Biochemist: What surface does the binder cover on our target, a YCII-related domain-containing protein from Claviceps?

Structural biologist: A largely helical patch, with exposed hydrophobic side chains beside basic ones. The 68-residue minibinder meets it with two helices and their connecting loop. All structures and binding effects here are computed, not measured.

Biochemist: The target sequence is: MSTAPMLREFLVIIPDKPSVRKTRLALRSLHVQNMAHLVASGQWKMGGALLNSVPDVEDDPTKFDFMGSTFVCRAESRADVFEQVKQDVYVSGGVWDLARIQIHPFLCAFRAP

The starting binder is: DEEILKKAIEVMKEVPDDGDEEEDFKTMKTVLDILVYQKYGNKAKAFGIDPDKLFKKLQELYEEMKKQ

Predicted starting complex, target first:
């Protein structure tokens, strides 16, 4: 008798490699295209860019001090999360530093609007 | 390939013009490599795609875009 896979939520934090700001900005539209599918399917529950500081100008991403990315995704295991991350254009494009990825099981207490 | 070059230029419009040409070239090369792989995988040579020629053409188009 088989059972459906048990999906858990995981919080992912993944820093950018050094000196990748232009590449990150250039690949953003391709990254968003990949994420749209994951968001629409309910696989990724939230996500965004992490910054090292609060920006002075909130509407100009070319001025942001990017640290990396974060998101919450559904997966069976930490290994499954890692496989999902590896498919992103930010990995093949050399933006994300996979060696410093953090993947934490996550118990969501709330998601405010 | 005209489709790939068009996409690459569109993507490069998101890059700020800060005078750092070396980073611009790195970014262009990365973008082109991704788009070529997305379309042809490892078979670009079998389809007659010369990555170096394509990159030179992209550089020319990018420089023209910056003059606008």
């Amino acid at each position: 008798m088989s059972t459906a896979p048990m999906l858990r939520e995981f919080l992912v934090i993944i820093p950018d490699k050094p000196s990748v700001r232009k590449t990150r900005l250039a690949l953003r539209s391709l990254h968003v295209q990949n994420m749209a599918h994951l968001v629409a399917s309910g696989q990724w529950k939230m996500g965004g860019a992490l910054l090292n500081s609060v920006p002075d100008v909130e509407d100009d991403p070319t001025k942001f001090d990017f640290m990396g990315s974060t998101f919450v995704c559904r997966a069976e295991s930490r290994a499954d999360v890692f496989e999902q991350v590896k498919q992103d254009v930010y990995v093949s494009g050399g933006v994300w530093d996979l060696a410093r990825i953090q993947i934490h099981p996550f118990l969501c207490a709330f998601r405010a609007p | 390939d005209e489709e790939i070059l068009k996409k690459a230029i569109e993507v490069m419009k998101e890059v700020p013009d800060d005078g750092d040409e070396e980073e611009d070239f790195k970014t262009m090369k990365t973008v082109l490599d991704i788009l070529v792989y997305q379309k042809y995988g490892n078979k670009a040579k079998a389809f007659g795609i010369d990555p170096d020629k394509l990159f030179k053409k992209l550089q020319e188009l990018y420089e023209e875009m910056k003059k606008q």

Each trial is compared with the best design so far, the reference. What does L to R at position 35 do?

Structural biologist: This second-helix leucine only grazes target L30. The mutation is predicted to impair binding severely. No reliable pose emerges, so I can only suggest that a long, charged side chain suits this hydrophobic spot poorly.

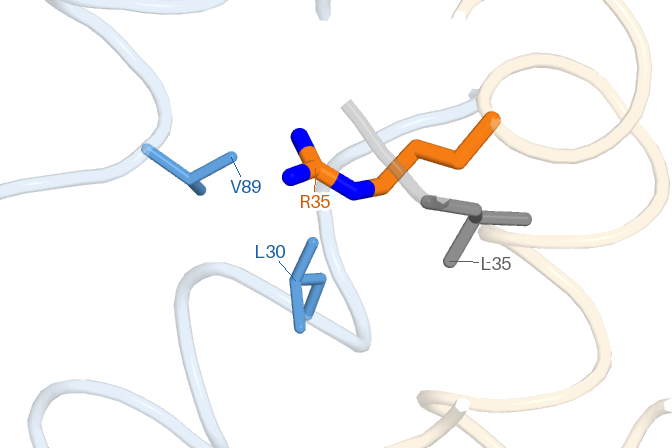
L to R at position 35 near target L30 and V89, with the old side chain gray, the new one orange and target residues blue. These views use one predicted model apiece and draw its polar contacts as dashes; some don't hold up in repeat predictions, and the text doesn't count them.

Biochemist: And I to E at position 34?

Structural biologist: I34 rests against target L27 and V89. The variant scores below the reference. Glutamate keeps those contacts and hydrogen-bonds to target S92 and the G93 backbone, but that probably fails to repay putting a charge among hydrophobic groups.

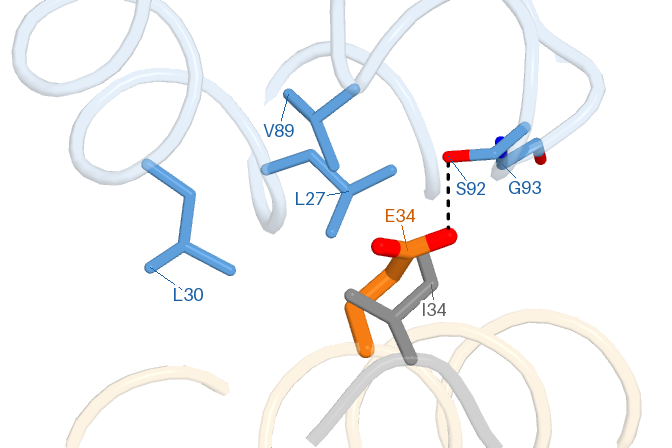
I to E at position 34, with target L27, L30, V89, S92 and G93.

Biochemist: In the loop, what about D to T at position 18?

Structural biologist: D18 forms a salt bridge with target K22. The variant is predicted to bind far worse, and its placement becomes uncertain. Neutral threonine cannot make that bridge, which may help anchor the loop.

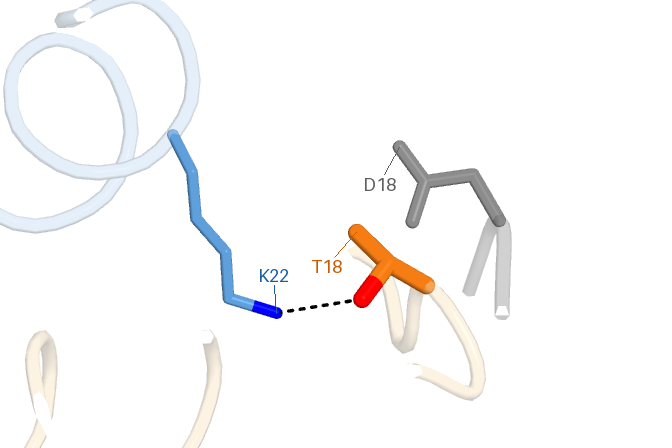
D to T at position 18, with target K22.

Biochemist: What happens with T to V at position 27?

Structural biologist: In the second helix, T27 lies against target K22 and T23, hydrogen-bonding to the latter. Valine is predicted to improve binding and enters the reference. It keeps the packing without the hydrogen bond, suggesting that a nonpolar group of similar size fits better. Binder E23 also gains a salt bridge to K22, while the backbone-mediated hydrogen bonds linking binder D20 and E23 to K22 disappear.

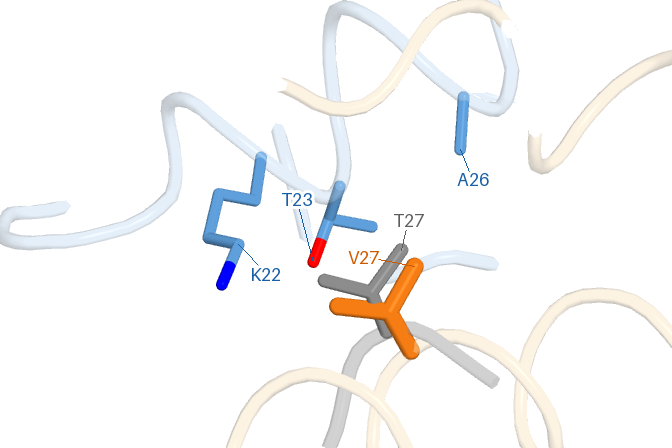
T to V at position 27, with target K22, T23 and A26.

Biochemist: How does V to S at position 15 fare?

Structural biologist: This loop valine sits against target K22 and A26. Serine is inferior by the score. It hardly reaches either, and binder E23 loses its salt bridge. A small polar group probably covers the alanine and the lysine's hydrocarbon stem less well.

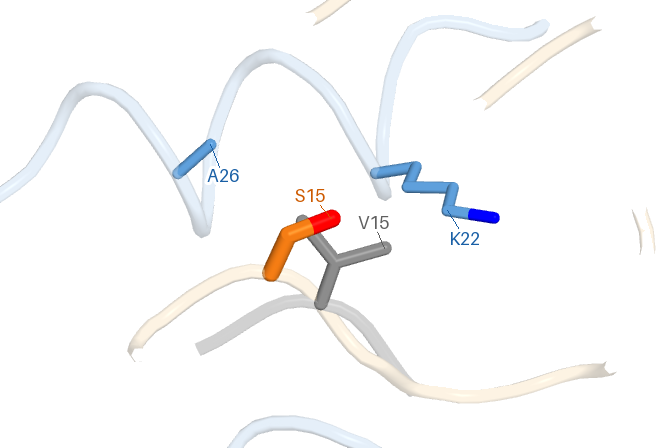
V to S at position 15, with target K22 and A26.

Biochemist: Next door, P to A at position 16?

Structural biologist: P16 contacts target L25 and T62. The variant is predicted to bind worse. Alanine makes no lasting target contact, although binder V15 now reaches L25. The proline ring likely supplies both packing surface and loop stiffness.

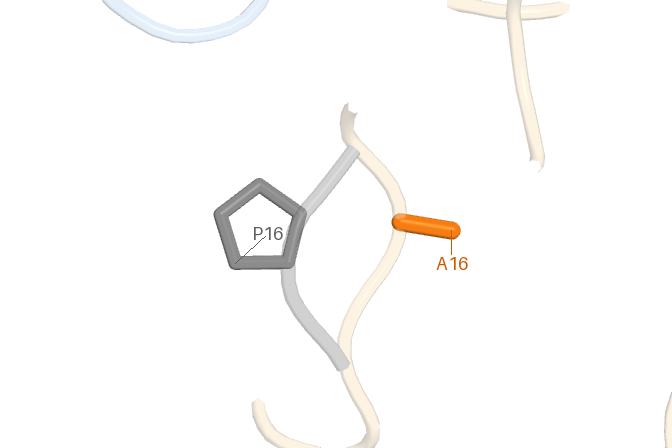
P to A at position 16, with the old binder laid onto the new pose and no target residue close enough to draw.

Biochemist: What of T to I at position 30?

Structural biologist: In the reference, T30 lies against target G93. Isoleucine scores above it and is carried forward. It reaches target T23 as well as G93, plausibly because a larger hydrophobic side chain fills the space between them.

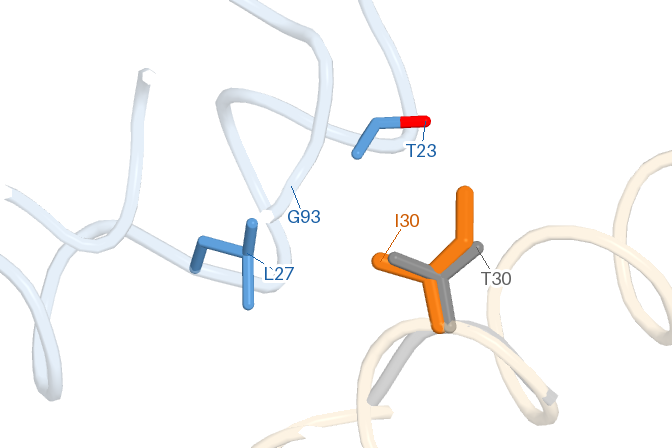
T to I at position 30, with target T23, L27 and G93.

Biochemist: And I to V at position 34?

Structural biologist: At this stage I34 leans on target L27. The mutation is predicted to impair binding. Valine contacts target V89 instead, so hydrophobicity alone seems insufficient, and isoleucine's extra reach may matter.

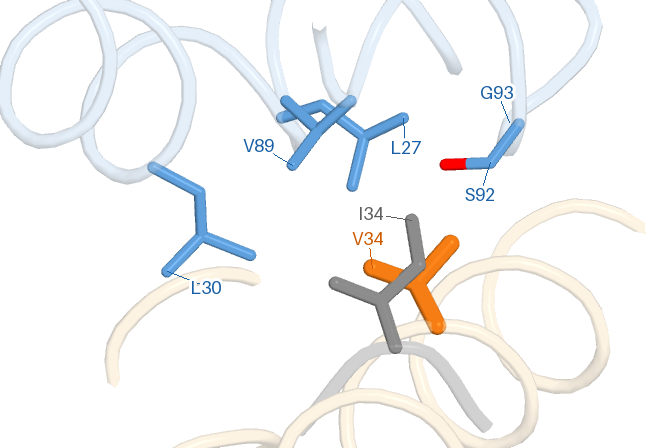
I to V at position 34, with target L27, L30, V89, S92 and G93.

Biochemist: In the first helix, E to M at position 14?

Structural biologist: E14 only brushes target L25 and T62. The variant scores about level with the reference, which stays. Methionine is just as peripheral, apparently finding little to bury itself against.

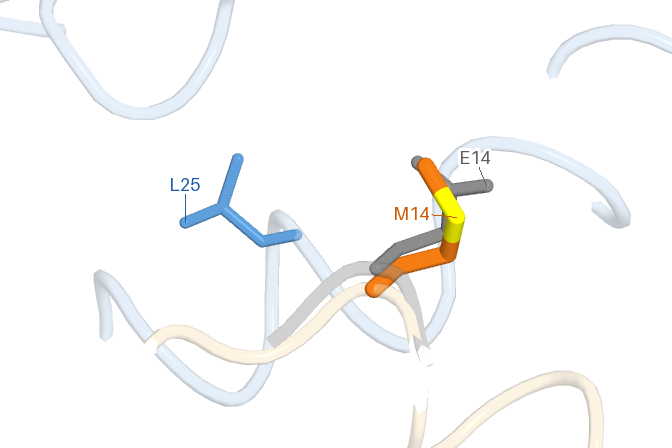
E to M at position 14, with target L25.

Biochemist: What does V to G at position 11 do?

Structural biologist: V11, also in the first helix, contacts target A26. The glycine variant is predicted to bind better and becomes the reference. Glycine scarcely meets target L25 and A26, but binder V31 gains contact with target L27. Glycine usually destabilizes helices, yet here removing bulk may let the binder settle more snugly.

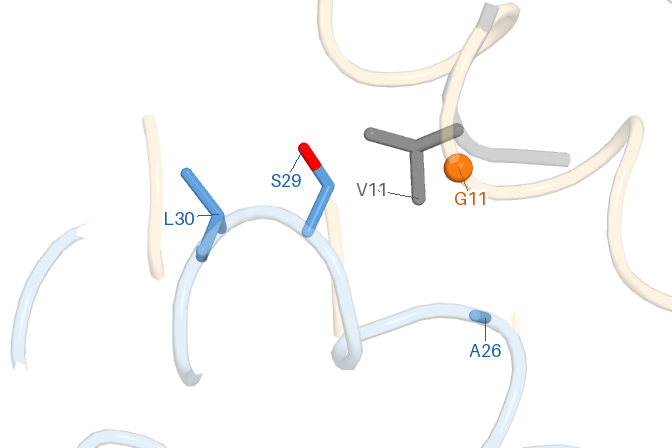
V to G at position 11, with target A26, S29 and L30.

Biochemist: How about D to Y at position 20?

Structural biologist: This loop aspartate now makes only glancing contact with target K22. Tyrosine scores far below the reference. It has no persistent target contact, and the contacts don't explain so large a drop. Aspartate may shape the loop or supply useful negative charge.

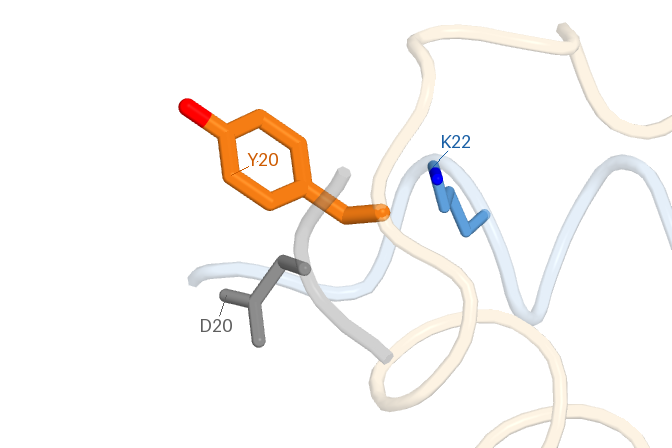
D to Y at position 20, with target K22.

Biochemist: And E to Q at position 23?

Structural biologist: Binder E23 lies along target K22 and forms a salt bridge with it. Predicted binding is essentially unchanged, so the reference stands. Glutamine keeps the packing and makes a hydrogen bond, which seems an adequate substitute.

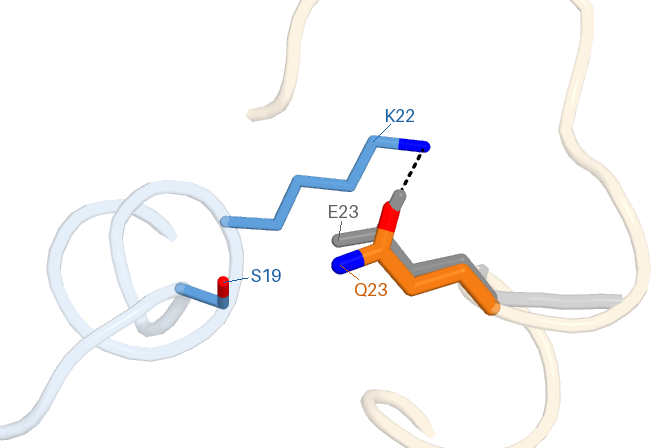
E to Q at position 23, with target S19 and K22.

Biochemist: What about V to L at position 27?

Structural biologist: V27 nestles against target K22 and T23. By the score, leucine is greatly inferior. It touches the same residues, but binder I30 loses target T23 and G93. The longer side chain may prop the helix away where compact threonine and valine fit.

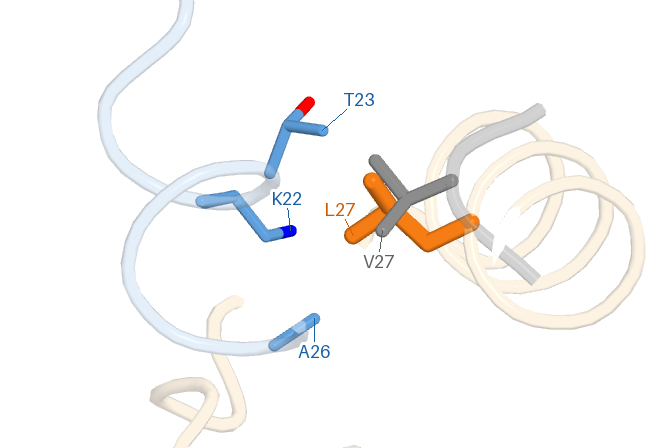
V to L at position 27, with target K22, T23 and A26.

Biochemist: Does K to E at position 6 matter?

Structural biologist: K6, in the first helix, has no stable contact with the target. The variant scores much the same and is not adopted. Glutamate also stays clear, which probably explains why reversing the charge is tolerated.

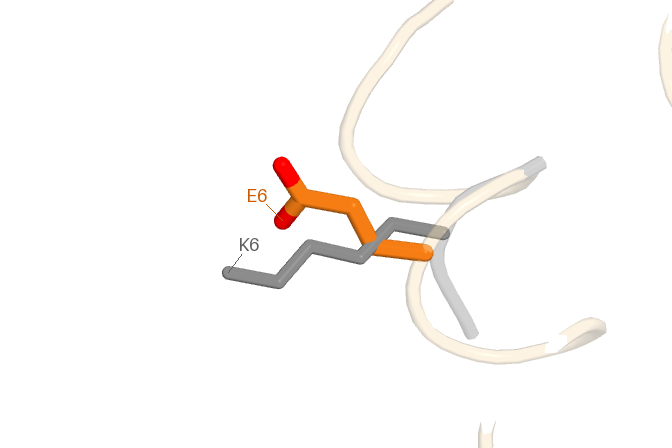
K to E at position 6, with no target residue close enough to draw.

Biochemist: And I to H at position 34?

Structural biologist: I34 still rests on target L27. The histidine variant is predicted to bind worse. It trades L27 for contact with target V89 and a hydrogen bond to S92. As with glutamate, polar bonding seems not to replace isoleucine's hydrophobic fit.

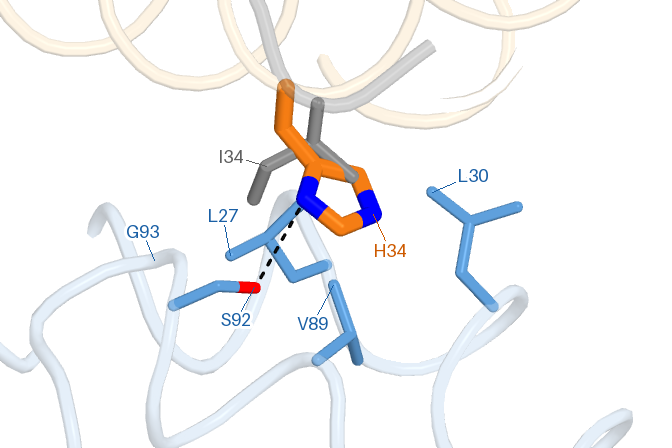
I to H at position 34, with target L27, L30, V89, S92 and G93.

Biochemist: What happens with G to W at position 11?

Structural biologist: G11 just skims target L25 and A26. Tryptophan is predicted to impair binding heavily. It presses on target S29 and L30, and binder Q38 reaches L30, but binder V31 and L35 lose target L27 and L30, respectively. The large ring probably displaces the second helix, consistent with glycine scoring above valine.

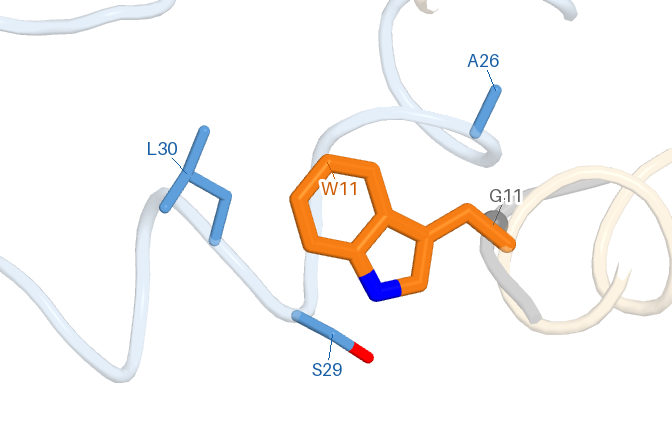
G to W at position 11, with target A26, S29 and L30.

Biochemist: Which design comes out best overall?

Structural biologist: The one combining T to V at position 27, T to I at position 30 and V to G at position 11. It scores far above the start, with a confidently predicted interface.

Its sequence is: DEEILKKAIEGMKEVPDDGDEEEDFKVMKIVLDILVYQKYGNKAKAFGIDPDKLFKKLQELYEEMKKQ

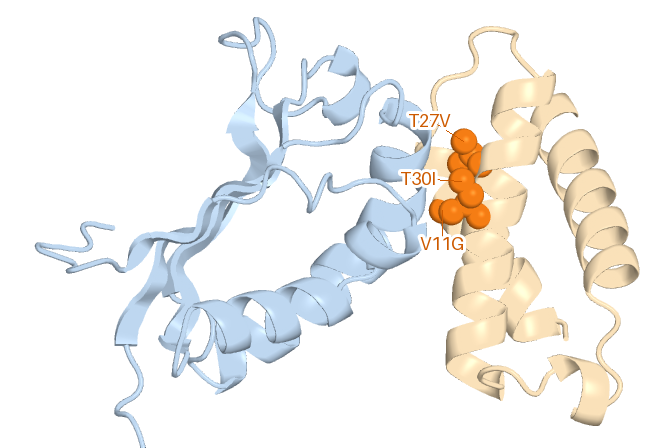
The whole final complex, with the target pale blue, the binder pale orange and side chains that differ from the start as orange spheres.

Biochemist: So what does this target want from a binder?

Structural biologist: The predictions favor acidic residues around target K22, next to closely fitted hydrophobic packing. Binder D18, E23 and D24 form salt bridges with that lysine, though position 23 also accepts glutamine and position 24 is untested. In the loop, they favor keeping D18 and D20, with V15 against target K22 and A26, and P16 against target L25 and T62. Binder E14 pairs with target R28 in the final model, but its earlier replacement made little difference.

Along the second helix, they favor compact valine at position 27, isoleucine at 30 spanning target T23 and G93, and isoleucine at 34 on target L27. Binder V31 also meets L27, and L35 meets target L30. Position 11 does best with glycine.

They disfavor extra bulk at binder positions 11 and 27, arginine at 35, trimming the side chains at 15, 16 or 34, and giving up hydrophobic fit at 34 for hydrogen bonds.